# Fitting a nanobody to a DUF4286 protein

The surface our nanobody covers belongs to a DUF4286 domain-containing protein from Bacteroidota. It consists of strands with both hydrophobic and polar side chains, bordered by loops rich in acidic residues.

Target sequence: MILYNVTVNVDKDAETEWLNWMRETHIPDVLATGMFLENKLYRILHDSEDGSINYSVQYFAENMDKLNEYMQVHSKKLQQDVQIKFQDRVVSFRTLLQAVE

Starting nanobody: EVQLVESGGGLVQPGGSLRLSCAASGFTFSFHVMSWVRQAPGKGLEWIGRIRSSGTAQYNPSLKSLVTISRDNSKNTLYLQMNSLRAEDTATYYCARVRKILLAPGRNLYPPEYWGQGTTVTVSS

The predicted pose of the binder on its target:
Amino acid sequence: MILYNVTVNVDKDAETEWLNWMRETHIPDVLATGMFLENKLYRILHDSEDGSINYSVQYFAENMDKLNEYMQVHSKKLQQDVQIKFQDRVVSFRTLLQAVE
Amino acid sequence: EVQLVESGGGLVQPGGSLRLSCAASGFTFSFHVMSWVRQAPGKGLEWIGRIRSSGTAQYNPSLKSLVTISRDNSKNTLYLQMNSLRAEDTATYYCARVRKILLAPGRNLYPPEYWGQGTTVTVSS
């Protein structure tokens, strides 16, 4: 199982709008691709001095083949949806994780 | 086309005050972090501060007592209020739109991506 982790920074004045849109629209759209088994959403407890808030948006893929298909076929449009709606009020980076036995 | 036009510069006496303006166009002003930077004659660039869409500002600690950054999102305008001006505040003042980059949780960078032409402030008796 591969964890596709998106670390997100959200401006204070956009947080409520982003959370509602994530829960109601974006996360469902990502899961509807069929590439991920589940999603988890966490608030990151590191304080930002500017009042912005950090989140971990986690998607769990069965294997690298599913994740590679997501990245090749689906991810560009889904990332563009975020960029169009929020621009620099929401910025992110991505990390791929695998459990260590 | 992104445009940033500074105005309000000029000659001012030591101890005086001045308000600079930056008219922004070609982008959704209210969605971006904005910054003021200055360059004294023969010197490098000095960061003054930045202001978020919310109106929350951060300042260069050495200038914090002398400047206030504000914005009016309804007028697409950025402001710099300067008080108790000194000869060393003589500089060209630039408005910049910065790009927000997340390096790690709680760590952002704000590299400039668009600059205005600048407005010159001269502090002299």

All structures and outcomes here are computed, and none is measured at the bench. Residues are numbered sequentially along each chain, without an antibody numbering scheme. Each round alters the running best, initially the starting nanobody.

## 1. Tyr110Lys

Does Tyr110Lys, in CDR3, bring about stronger binding than the starting design's? No, predicted binding weakens. The tyrosine hydrogen-bonds to the target's Asp50. Lysine could in principle pair with that acid, yet the variant cannot be placed reliably on the target. Tyr110 stays.

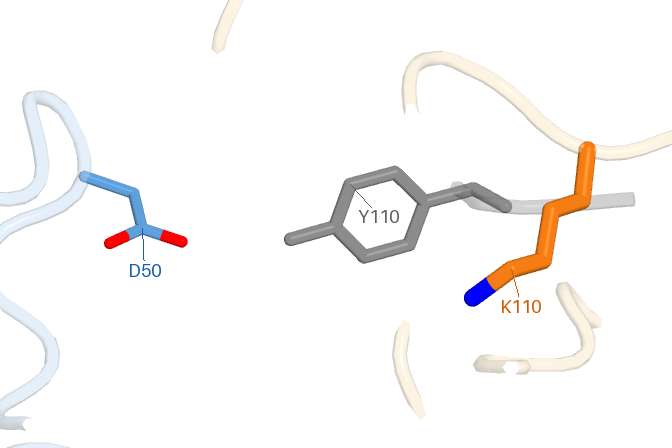
Tyr110Lys laid onto the earlier pose beside target Asp50, with the old side chain gray, the new one orange and target residues blue. Dashes in these pictures mark polar contacts in a single prediction; only those that persist from model to model count as bonds in the text.

## 2. Tyr110Ser

What would you predict for complex formation with Tyr110Ser? It is predicted to be disfavoured. Serine retains a hydroxyl, but no dependable binding arrangement emerges. Taken with lysine, this suggests that the ring matters, perhaps by holding the hydroxyl out toward target Asp50.

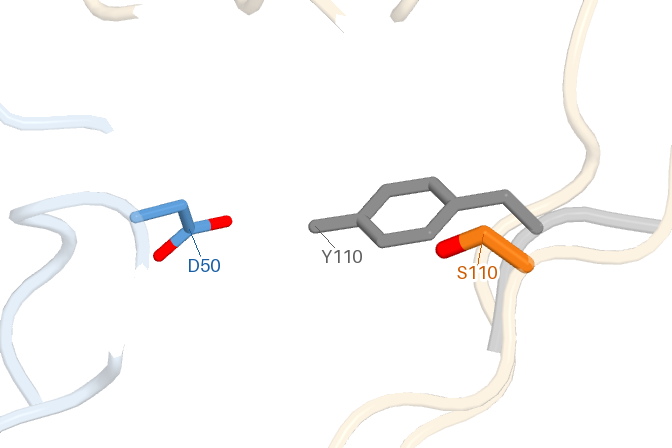
Tyr110Ser beside target Asp50.

## 3. Phe31Asn

Is Phe31Asn, in CDR1, a help, a hindrance or neither? Neither, really, by the prediction. Phenylalanine rests against target Gln87 and Arg89. Asparagine hydrogen-bonds to both and adds a backbone-to-backbone bond with target Asp88, while the binder's His32 meets Gln87. Polar bonds seem to replace the ring at roughly equal value, and we keep Phe31.

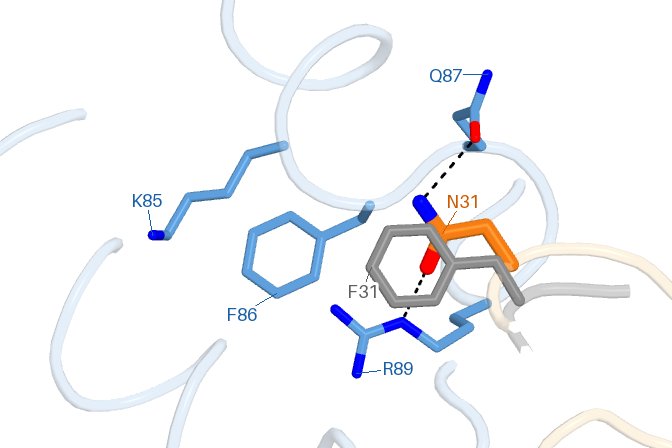
Phe31Asn with target Lys85, Phe86, Gln87 and Arg89.

## 4. Lys100Ala

Does Lys100Ala bind more strongly than the running best? No, modelled binding weakens. This CDR3 lysine makes a salt bridge with target Asp11, hydrogen-bonds to Asn9, lies against Val91 and bonds through its backbone to Asp88. Alanine has neither the reach nor the charge, and the nanobody's placement becomes uncertain.

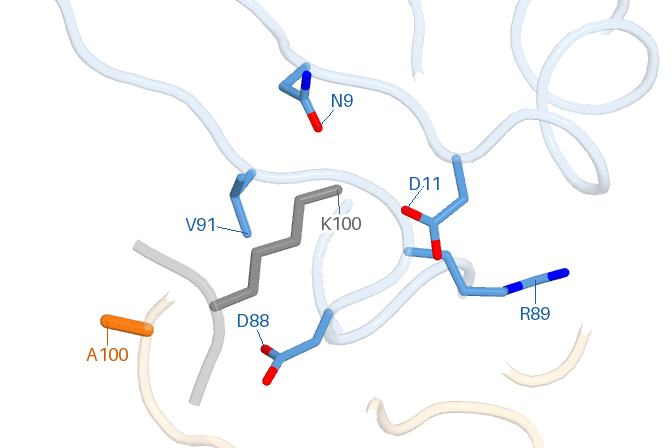
Lys100Ala overlaid on the earlier pose, near target Asn9, Asp11, Asp88 and Val91.

## 5. Lys100Arg + Pro111Ile

How will complex formation respond to Lys100Arg + Pro111Ile, both in CDR3? It is predicted to be favoured, and the pair joins the running best. Arginine keeps lysine's partners, adding a salt bridge to target Asp88 and hydrogen bonds to the backbone of Asp88 and Arg89. The binder's Glu113 also no longer sits close to the like-charged Asp88.

Neither residue at binder position 111 touches the target steadily. Arginine's broad guanidinium group, able to donate several hydrogen bonds, is a tempting explanation, but we cannot separate the two changes.

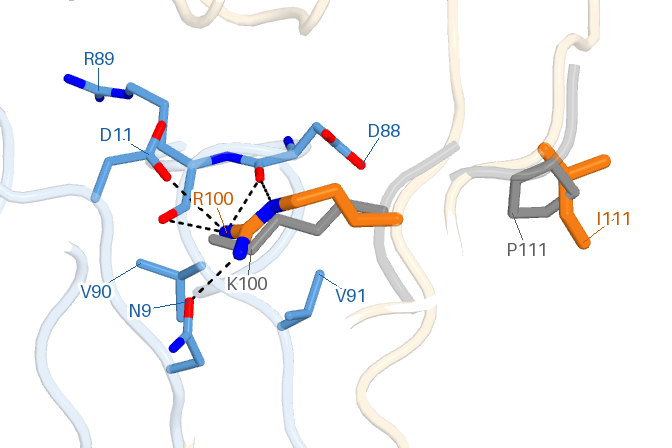
Lys100Arg + Pro111Ile with target Asn9, Asp11, Asp88, Arg89 and Val91.

## 6. Arg100Ala

What is your verdict on Arg100Ala? A large predicted hindrance. A methyl group cannot replace the salt bridges to target Asp11 and Asp88 or the neighbouring hydrogen bonds, and no convincing complex is found. Arg100 stays.

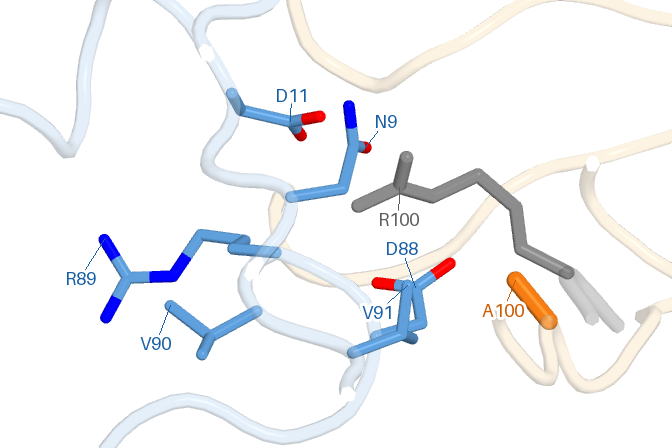
Arg100Ala with target Asn9, Asp11, Asp88, Arg89 and Val91.

## 7. Phe31Asn

Does Phe31Asn strengthen binding in the current running best? No, predicted binding is about level. Asparagine again hydrogen-bonds to target Gln87 and Arg89 and pairs backbones with Asp88. Extra hydrogen bonds need not bring a gain, possibly because their partners must first give up water. Phe31 remains.

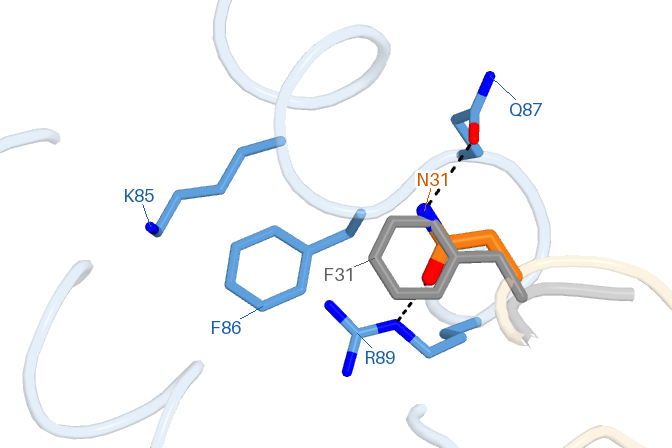
Phe31Asn near target Lys85, Phe86, Gln87 and Arg89.

## 8. Pro105Arg

What do you expect Pro105Arg to do to complex formation? It is predicted to disfavour it strongly. This CDR3 proline nestles against target Thr7, Ile44 and Asn54. With arginine there is no trustworthy structure to inspect, but a long, charged side chain plausibly fits this partly hydrophobic patch badly.

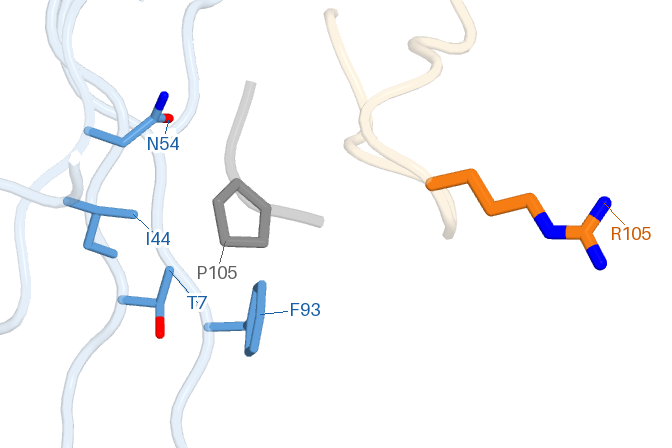
Pro105Arg superimposed on the earlier pose, with target Thr7, Ile44, Asn54 and Phe93.

## 9. Thr28Ser + Arg100Pro

Would you call Thr28Ser + Arg100Pro a help, a hindrance or neither? Neither, as computed, so the pair is not kept. In CDR1, Thr28 only grazes target Gln87, whereas serine hydrogen-bonds to it. Proline gives up arginine's polar bonds but still presses against target Asp88 and Val91. Elsewhere, the binder's His32, Ser54 and Gln58 gain contacts with target Gln87, Asp11 and Asp50, respectively.

These gains, or proline's rigidity, may offset the loss. At least in this combination, position 100 can do without a positive charge.

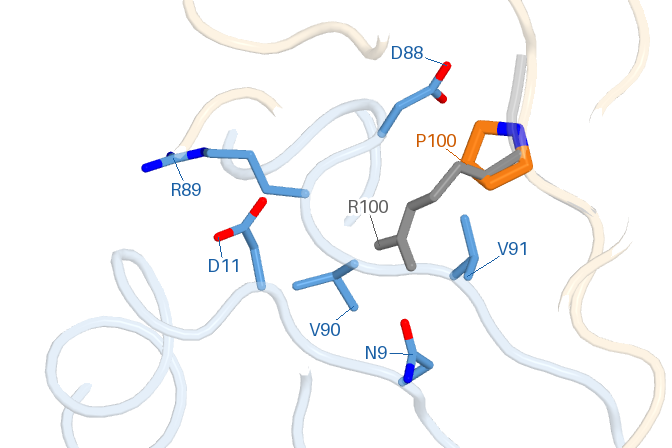
Arg100Pro with target Asn9, Asp11, Asp88, Arg89 and Val91.

## 10. Pro105Ser

Does Pro105Ser give stronger binding? No, modelled binding roughly matches the running best, which keeps proline. Serine makes no lasting target contact, and the binder's Arg100 and Leu102 lose some of theirs. However, its Arg107 gains a salt bridge to target Glu49, and its Asn108 a hydrogen bond to target Asn9. The loop apparently adjusts to a small replacement more readily than to arginine.

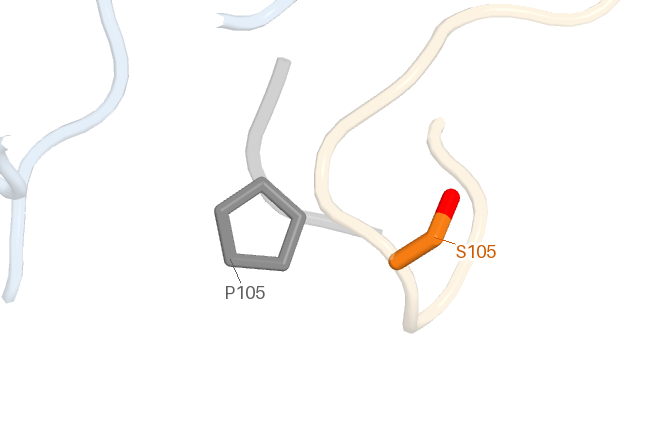
Pro105Ser, with the old binder laid onto the new pose.

## 11. His32Tyr

What is your forecast for His32Tyr, in CDR1? Complex formation is predicted to be favoured, and we carry the change forward. Histidine leans on target Asp88. Tyrosine preserves that contact while also lying against Gln87 and hydrogen-bonding to it. Its longer, hydroxyl-tipped side chain probably spans this target loop better.

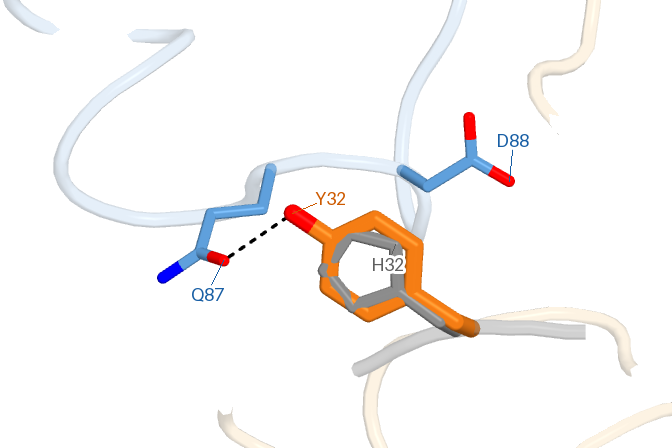
His32Tyr with target Gln87 and Asp88.

## 12. Phe31Glu + Arg100Asn

How do you judge Phe31Glu + Arg100Asn? A large hindrance, the prediction says. Glutamate keeps phenylalanine's partners and adds a salt bridge to target Arg89. Asparagine still touches target Val91 and bonds through its backbone to Asp88, but loses arginine's salt bridges and other hydrogen bonds. That loss may outweigh the new charge pair, although neither change is tested alone.

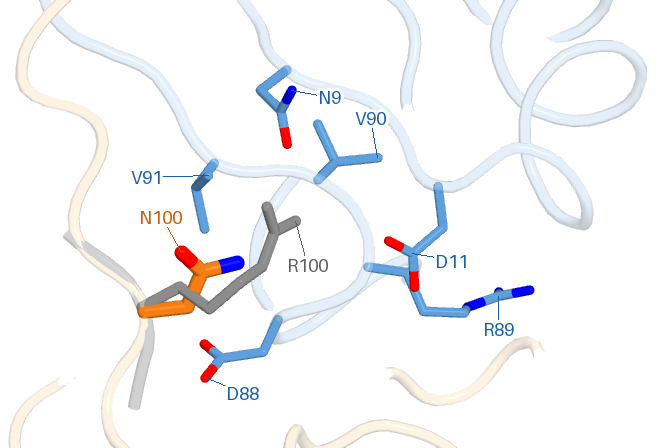
Arg100Asn with target Asn9, Asp11, Asp88, Arg89 and Val91.

## 13. Leu102Asp

Does Leu102Asp, in CDR3, tighten binding? No, predicted binding is far weaker. Leucine lies across the target's strands, touching Thr7, Val8, Asn9, Val91, Ser92 and Phe93. Aspartate leaves the complex poorly defined, probably because it removes hydrophobic contact and puts a charge where burial is costly.

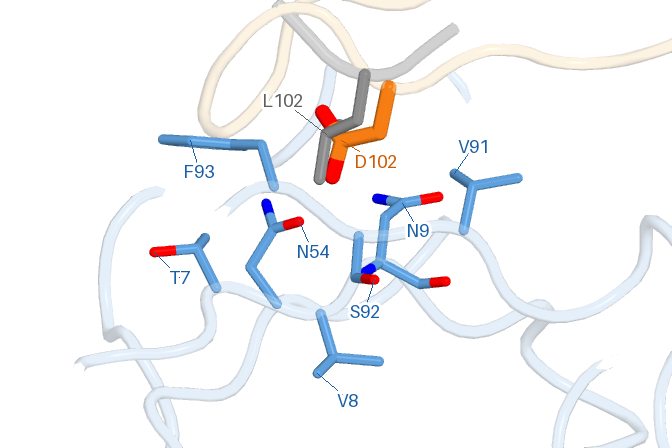
Leu102Asp with target Thr7, Val8, Asn9, Val91, Ser92 and Phe93.

## 14. Asn108Leu

Which way does Asn108Leu, also in CDR3, move complex formation? It is predicted to favour it, giving a new running best. Asparagine merely brushes target Asn9, Asp50 and Val91, while leucine settles against Asn9. The binder's Tyr110 regains its hydrogen bond to target Asp50.

Meanwhile, the binder's Arg52 loses salt bridges to target Asp11 and Asp50, and its Arg100 loses the bridge to Asp11. Closer packing may compensate, but the contacts do not fully explain the gain.

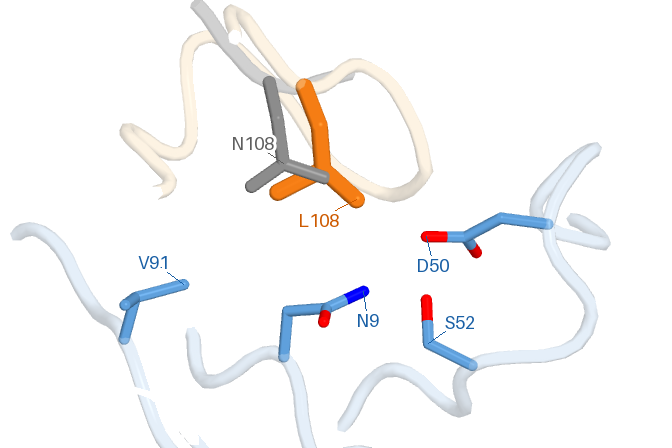
Asn108Leu with target Asn9, Asp50, Ser52 and Val91.

## 15. Ser53Glu + Leu108Pro

Does Ser53Glu + Leu108Pro help, hinder or do neither? It is predicted to hinder greatly, and the variant finds no secure seat. Ser53, in CDR2, lies at the fringe of target Asp11 and Asp13, which could repel glutamate. Proline could bend CDR3 and forfeit leucine's contact with target Asn9. Either or both may be responsible.

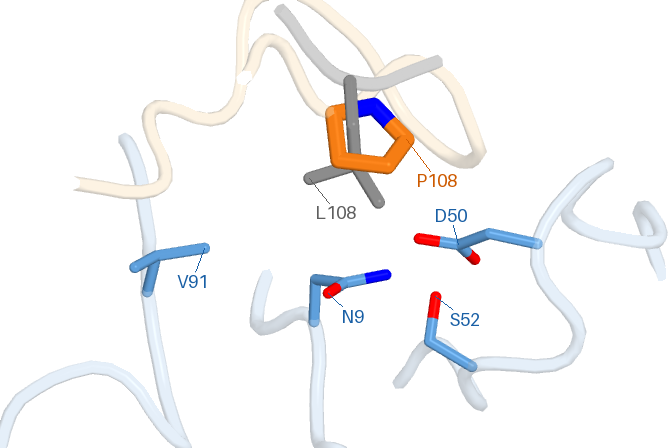
Leu108Pro with target Asn9, Asp50, Ser52 and Val91.

## 16. Arg100Ser

Does Arg100Ser bring stronger binding than the running best's? No, computed binding weakens. Serine hydrogen-bonds to target Asp88, but loses the salt bridge there and the contacts with Asn9, Arg89 and Val91. The binder's Arg52 recovers its salt bridges and its Thr56 meets target Asp50, apparently without making up the difference. Arginine stays.

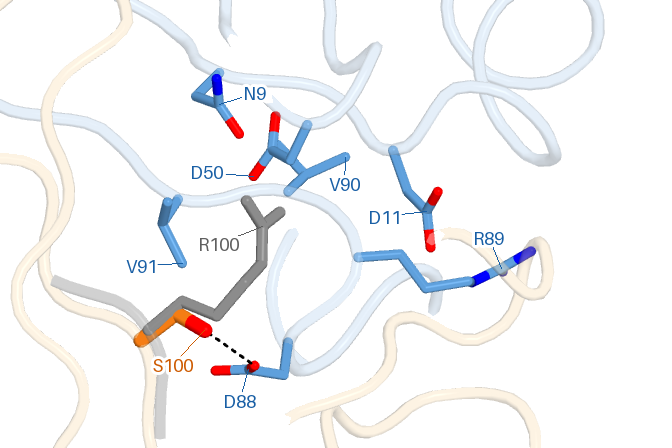
Arg100Ser with target Asn9, Asp11, Asp50, Asp88, Arg89 and Val91.

## What this target wants from a binder

The overall best carries His32Tyr + Lys100Arg + Asn108Leu + Pro111Ile. It is predicted to bind far better than the start, with moderate confidence in the modelled interface.

Final nanobody: EVQLVESGGGLVQPGGSLRLSCAASGFTFSFYVMSWVRQAPGKGLEWIGRIRSSGTAQYNPSLKSLVTISRDNSKNTLYLQMNSLRAEDTATYYCARVRRILLAPGRLLYIPEYWGQGTTVTVSS

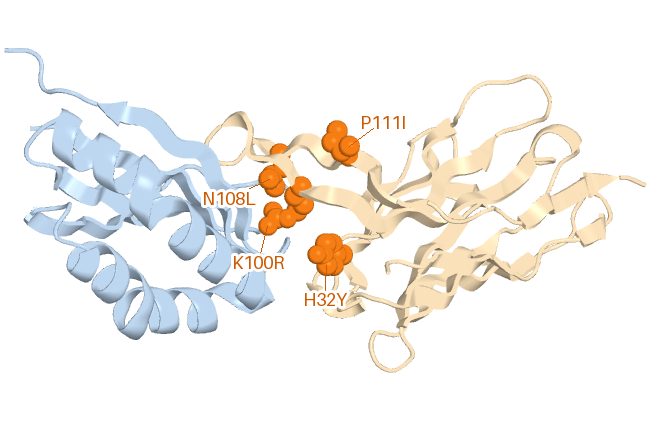
The final complex, with the target pale blue, the binder pale orange and side chains that differ from the start as orange spheres.

Over the target's strands, the predictions favour nonpolar CDR3 side chains: Leu102, Leu108 and a compact Pro105, where serine is also tolerated. Toward its loops, they favour hydrogen-bond donors with reach: the binder's Arg100 at target Asp88, Tyr32 at Gln87 and Tyr110 at Asp50. Binder position 31 accepts phenylalanine or asparagine, and Ile111's own contribution is unknown.

The predictions argue against aspartate at 102, arginine at 105, lysine or serine at 110, and alanine or serine at 100, although proline there holds level alongside Thr28Ser. They also disfavour Phe31Glu + Arg100Asn and Ser53Glu + Leu108Pro. Acidic as this surface is, they favour side chains that fit their particular spot over simply adding positive charge.